# Shaping a minibinder against a DKNYY family protein

## The starting design and its pose

The target was a DKNYY family protein from Bacteroidota, possibly a single domain of it, and the binder had 66 residues. All structures and binding effects described here were predicted by computation, and none was measured in a laboratory.

Target sequence: MKDFGNGFTLVDKSIYRYDSETFTSLKKVIDYDSFELVEAYKDKTFYFKDRNRVYVTSYMCTPSVIEGANPKTFKVIDTEEGIGFDGNNYYWYQETLPYDYSKAEKYNEYYVRVGQQVFFFTIFVDGADADTFSIIWQNIARDKDSLFFKGVKEPLVDIDTFKMVPGCFDDFHLDQSHTYYAANKDNVYFINTISRGLKKLSGVKPAEFSVKIVDERLYGLTPKGYYYFGIKKKGDIPQ

Starting design: GIPVFVGPNGVEIFTAEGFQPNAPTKFDEEKNTYTAYVEDKGERYAVKVAFKRGKPTVSIEEVDDQ

Modelled complex:
């Protein structure tokens, strides 16, 4: 039995993380004699290599080969963001970064600036003005003219007064993480950061809208009813 | 298979075409389940992420049409 650390072990030709087998799709590819953990990106991403290849895995997905990465020189150079470097290219998970990471300036954990370009992880953010680009919340951002959501411009949203509705950020634990409300001067929007949902709530006036969390559920409140997951309901919120 | 990671940043799906942060995704609010549709090497897949008490579970199934 070989112990790679971080709960990874080799027993015969089977690799486990704790009690669960992993790397099963790569059993015929791995050079077990030279297989080693390069670095763990704290509890999220694990880079491995052997004499021939570099690999990456995370706790919820199948391991992958990082095609083209040089195992002799590969190292993790940013453990906070999980960035690898092999002397030629920068890598994030199995992706080759489309930019020189040494010149990147972070806006947050989602967006970086490289010169006059903005990237959302590995995706070029088309149409963004890097000089005026700023973060609204997590993967929601703006520049002087437009809203950007998960790296995609949202041209139909008036950005001038756009902001998140207060109260959406408290005590999200079990059922309502990744959902929010936002508003500008005219409209209220329901936001889902997983599905990239941005839904205007028809007929809702921002001045009459508020949110409330009850039993780990986020509700939107209006004089004529309430919202749950951005869907209008009649009556009072459930208790 | 298709690497999928679920974390504080959302759902991170990787295919032969690369990172897929904006794959078309349906949300089933009754089941608190997201279904993202991706193409990998010419085949379509439904990647389902269901949240129960904040804990995600992931399933991946090949599909014909959506």

The binder lay across a surface made largely of target loops. Its first strand met target S58, M60 and C61, while binder E12, F14 and F19 gathered around target W92. Further along, binder T25 and Y34 rested on target S195, binder F27 and E29 reached target F229, and binder N32 hydrogen-bonded to the backbone of target D175. Each new design was made by editing the binder of the running best, initially this one.

## Contacts around target F120, S195 and W92

The first design was V4Q+G10Q+P21Y. Binder V4 had grazed target M60 and C61, and G10 had grazed target H178 and I194. The loop residue P21 had packed against target F120 and I123, with a backbone hydrogen bond to target K150. The variant was predicted to associate far less readily than the running best. No reliable pose emerged, and the loss could not be assigned among the edits, each of which added bulk.

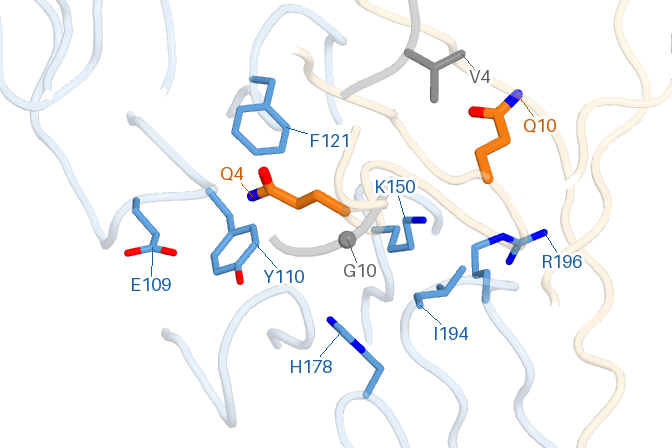
V4Q and G10Q overlaid on the earlier pose near target Y110, H178 and I194, with old side chains gray, new ones orange and target residues blue. Throughout, dashed lines are the polar contacts of just the one model drawn; the discussion ignores those that don't recur across predictions.

T25N replaced a threonine on the binder's third strand that packed against target S195. Its computed effect on binding was strongly detrimental, and the complex could not be placed with confidence. Asparagine generally suits strands less well than threonine, but the contacts offered no explanation.

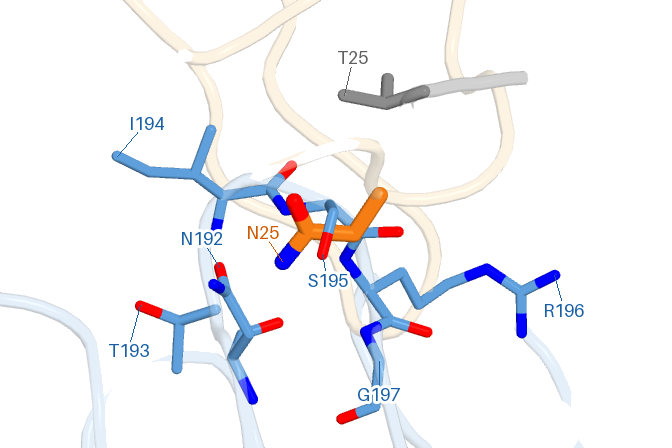
T25N overlaid on the earlier pose beside target I194, S195 and R196.

E12K reversed the charge of a second-strand residue that lay against target W92. The predicted strength of binding grew greatly, and E12K entered the running best. The lysine kept W92 and also reached target Y93 and F121, although binder P3 lost target C61 and binder F19 lost target E95. Aromatic rings plausibly favored lysine, whose long aliphatic stem can lie along them and whose positive charge suits their electron-rich faces.

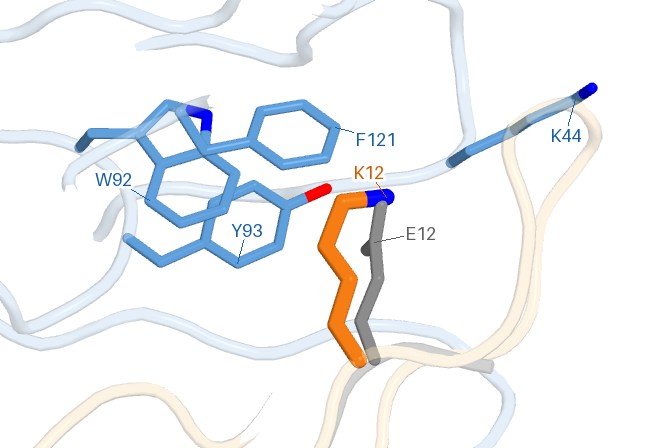
E12K with target W92, Y93 and F121.

## The surface from target D175 to S195

R53K altered a binder loop residue whose backbone hydrogen-bonded to target D175. The predicted result was a gain in binding, and the edit was kept. The lysine only brushed D175 in this structure, and binder N22 stopped packing against target R196, so the contacts did not account for the improvement.

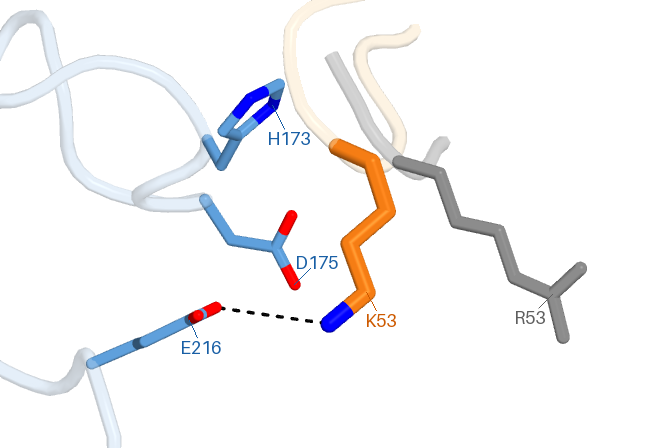
R53K near target H173, D175 and E216.

T25N was then tried with both lysines in place, again replacing the threonine that rested on target S195. The variant was predicted to bind far less strongly than the running best. Once more it had no dependable pose from which to infer a cause.

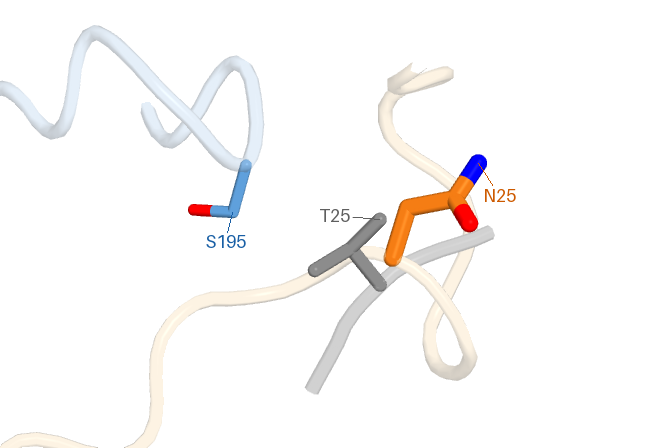
T25N overlaid on the earlier pose at target S195.

N32D put an acid on the fourth strand, where asparagine had hydrogen-bonded to the backbone of target D175. The model suggested that affinity was left far lower than before. The aspartate made only glancing contact with target R217, Y228 and F229, and binder E29 came away from F229. Aspartate lacks the amide hydrogen-bond donor, and its charge may also have been repelled by D175.

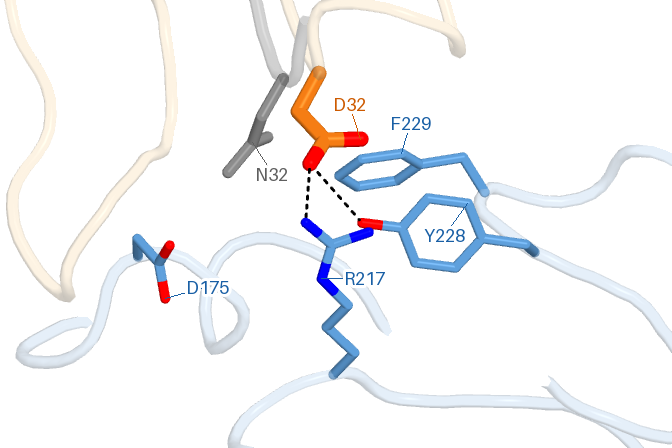
N32D with target D175, R217, Y228 and F229.

Y34L, on the same strand, replaced a tyrosine that hydrogen-bonded to target N192 and packed against it, I194 and S195. This variant was expected to associate much less readily. Leucine retained only S195, and binder V11 lost target I194. New contacts from binder T25 and F27 did not compensate, which suggested that the site needed the reach and breadth of the ring.

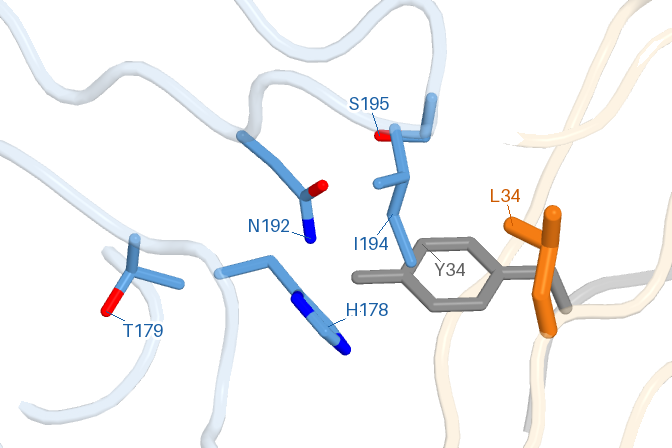
Y34L with target N192, I194 and S195.

## The first strand and the patch around target H178

The next design was P3S+G7D+T25N. Binder P3 had lightly touched target C61, T62, S64 and Q94, the loop residue G7 had made no steady contact, and T25 had packed against target S195. The computed effect on binding was favorable, and all three edits were carried forward.

Serine hydrogen-bonded to target S64, Q94 and the backbone of T62, aspartate to target Y93, and asparagine to the backbone of target S195. Binder F27 gained target H178 and N192, and binder N32 bonded to H178, while binder Y34 lost N192. The added hydrogen bonds plausibly helped, but no edit could take individual credit. T25N had twice been detrimental alone, so it was either useful only in this company or a cost that the others outweighed.

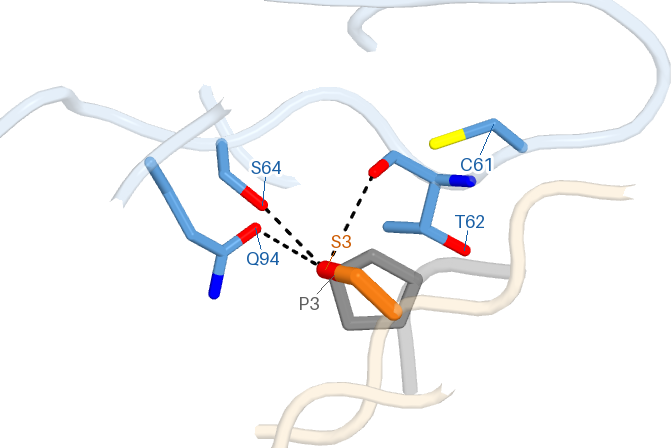
P3S with target C61, T62, S64 and Q94.

S3A+F14D+F27Y changed the hydrogen-bonding serine and two phenylalanines. Binder F14 had covered target W92, Y93, Q94 and E95, and binder F27 had packed against target H178, N192 and S195. The predicted strength of binding shrank sharply, and no convincing pose remained. Removing the serine hydroxyl, placing an acid near target E95 or adding a hydroxyl to a packed ring could each have contributed.

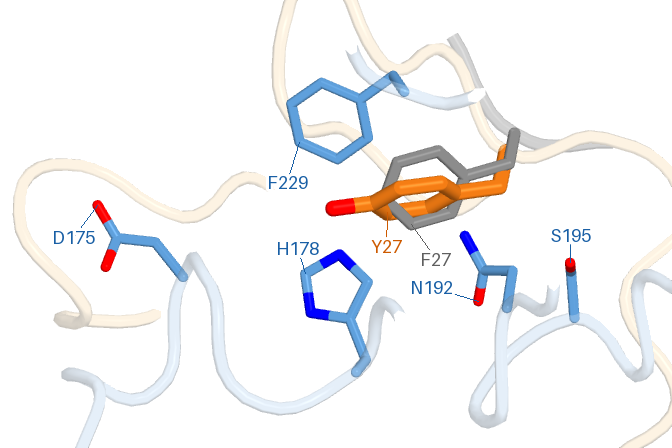
F27Y overlaid on the earlier pose among target H178, N192 and S195.

E29N shortened and neutralized a loop residue that leaned on target F229. The prediction was for essentially no change in binding, and the edit was not kept. Asparagine held the same contact, suggesting that the charge mattered little there.

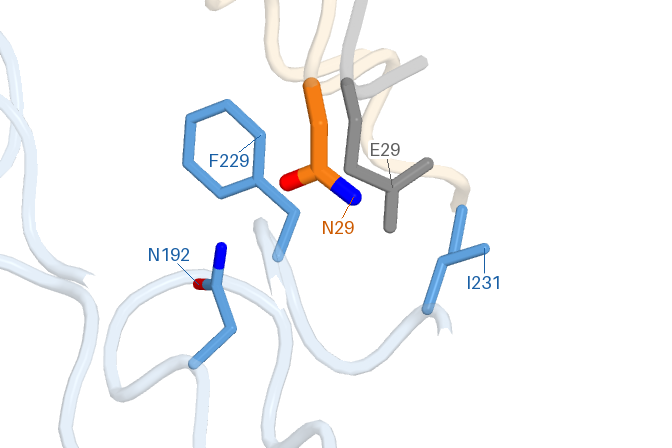
E29N near target N192, F229 and I231.

F51L replaced a fifth-strand ring that packed against target L174, D175 and I194. The variant was predicted to bind less strongly. Leucine merely skimmed target L174 and S177, while binder F27 lost target N192 and binder N32 lost its bond to target H178. The smaller side chain appeared to underfill the site and loosen neighboring contacts.

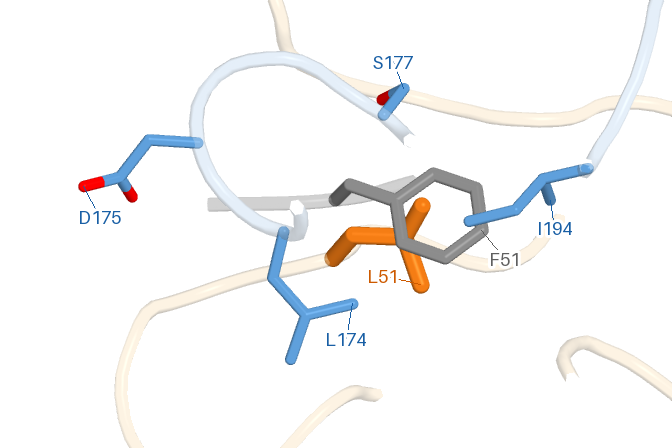
F51L with target L174, D175, S177 and I194.

## The aromatic patch at target W92 and its surroundings

F19Y added a hydroxyl to a binder loop residue nestled against target W92, F121 and I123. The model put affinity far lower than before. Tyrosine kept these partners and added target E95, but binder N25 lost its bond to the backbone of target S195. The hydroxyl may have been costly to bury in a largely nonpolar site, though the contacts did not readily explain so large a loss.

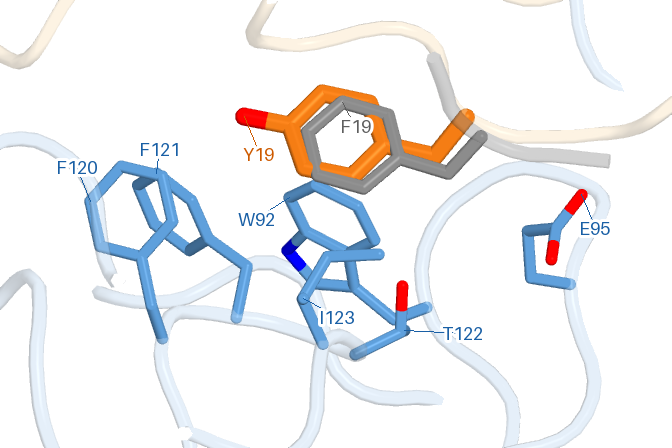
F19Y with target W92, E95, F121 and I123.

D7E lengthened the loop acid that hydrogen-bonded to target Y93. The variant was predicted to associate about as readily as the running best, which retained D7. Glutamate made the same bond, so the loop apparently accommodated either length.

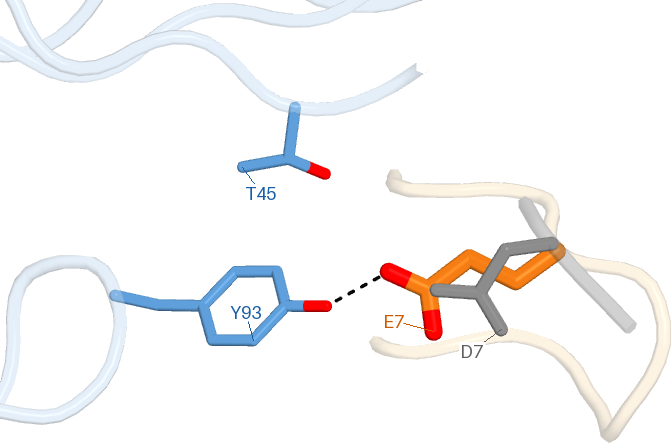
D7E near target T45 and Y93.

P8G+F14L+V58E altered a loop proline that grazed target Y110, the ring covering target W92 through E95, and a sixth-strand valine that packed against target M60. The computed effect on binding was severely detrimental, with no trustworthy pose. A looser loop, a lost ring and a charge beside methionine were all possible causes that this design could not separate.

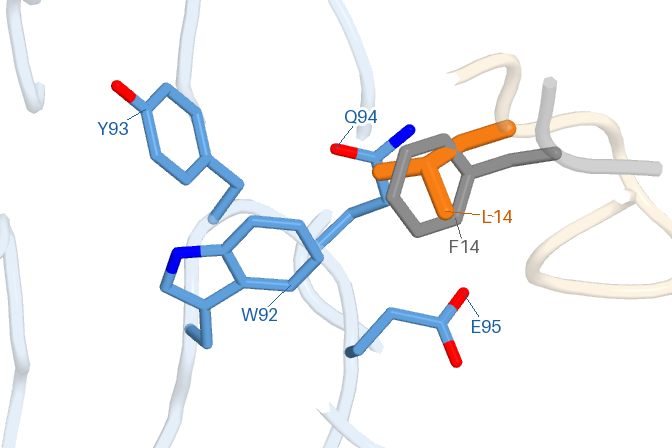
F14L with target W92, Y93, Q94 and E95.

K12R exchanged one positive side chain for another at the position lying against target W92, Y93 and F121. The expected strength of binding fell. Arginine kept all three contacts and even added a hydrogen bond to Y93, so the contacts did not explain the decline. Its broad guanidinium group may have fitted less comfortably than the small amino group of lysine.

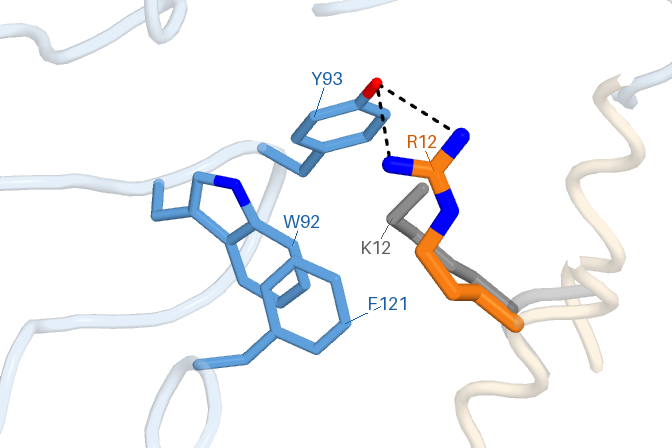
K12R with target W92, Y93 and F121.

F14L was next made alone, replacing the second-strand ring that spanned target W92, Y93, Q94 and E95. The prediction was a large loss of binding, and the binder found no well-defined position. This edit was thus damaging by itself, probably because leucine could not supply a flat aromatic surface. Both combinations that removed F14 had fared similarly.

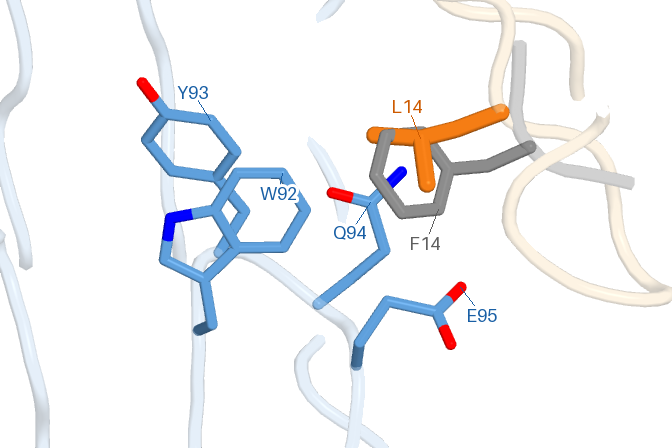
F14L, as a single edit, with target W92, Y93, Q94 and E95.

In V6I+F51Y+K53E, binder V6 had brushed target Y59 and L174, F51 had packed against target L174, D175 and I194, and the backbone of K53 had hydrogen-bonded to D175. The variant was expected to bind far less strongly. Isoleucine remained peripheral, neither Y51 nor E53 held a steady contact, and binder N32 also lost its bond to D175. An added hydroxyl and an acid near D175 may have disturbed this patch, but their shares were unknown.

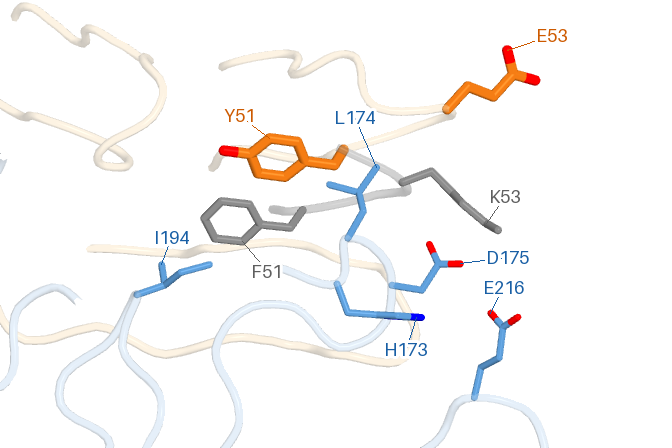
F51Y and K53E near target L174, D175, I194 and E216.

K12Y put a ring in place of the lysine that lay against target W92, Y93 and F121. The model suggested much lower affinity. Tyrosine left W92 and Y93, packing against target Y110, F120 and F121 and hydrogen-bonding to target N139. The pose shifted, and binder S3 lost its bonds to target S64 and Q94. A rigid ring apparently could not occupy the space that the flexible lysine had used.

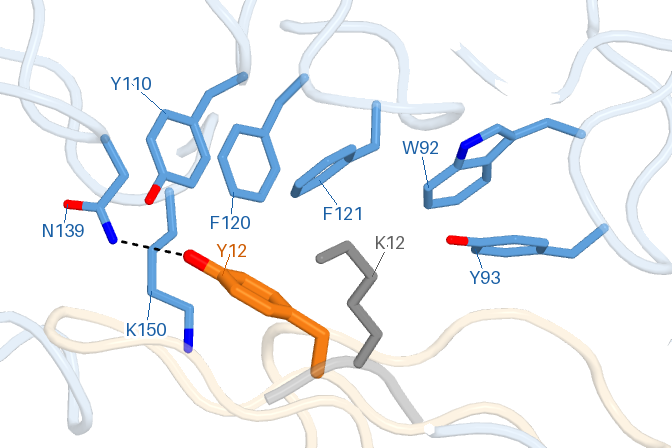
K12Y with target W92, Y93, Y110, F120, F121 and N139.

## What the target wants from a binder

The best design overall carried P3S+G7D+E12K+T25N+R53K. It was predicted to bind far better than the start, with a confidently modelled interface.

Final design: GISVFVDPNGVKIFTAEGFQPNAPNKFDEEKNTYTAYVEDKGERYAVKVAFKKGKPTVSIEEVDDQ

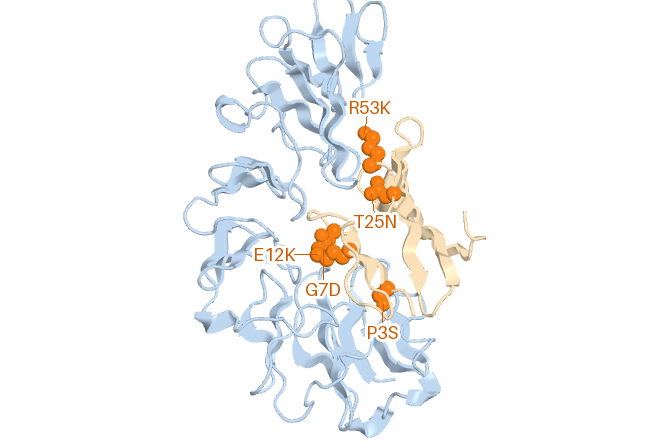
The final complex, with the target pale blue, the binder pale orange and side chains that differ from the start as orange spheres.

Around target W92, the predictions favored phenylalanine at binder positions 14 and 19, and lysine at 12 over glutamate, arginine or tyrosine. Between target L174 and S195, they favored rings at binder Y34 and F51, a neutral amide at N32, and lysine over arginine at 53. Binder P21 and F27 also supplied packing, though neither was edited alone.

Polar residues at binder positions 3, 7 and 25 were favored as a set and offered hydrogen bonds to the target. Position 7 tolerated either acid, and position 29 either glutamate or asparagine. The predictions argued against replacing the rings at 14, 34 or 51 with leucine, adding a hydroxyl at 19, placing an acid near target D175, or introducing T25N alone.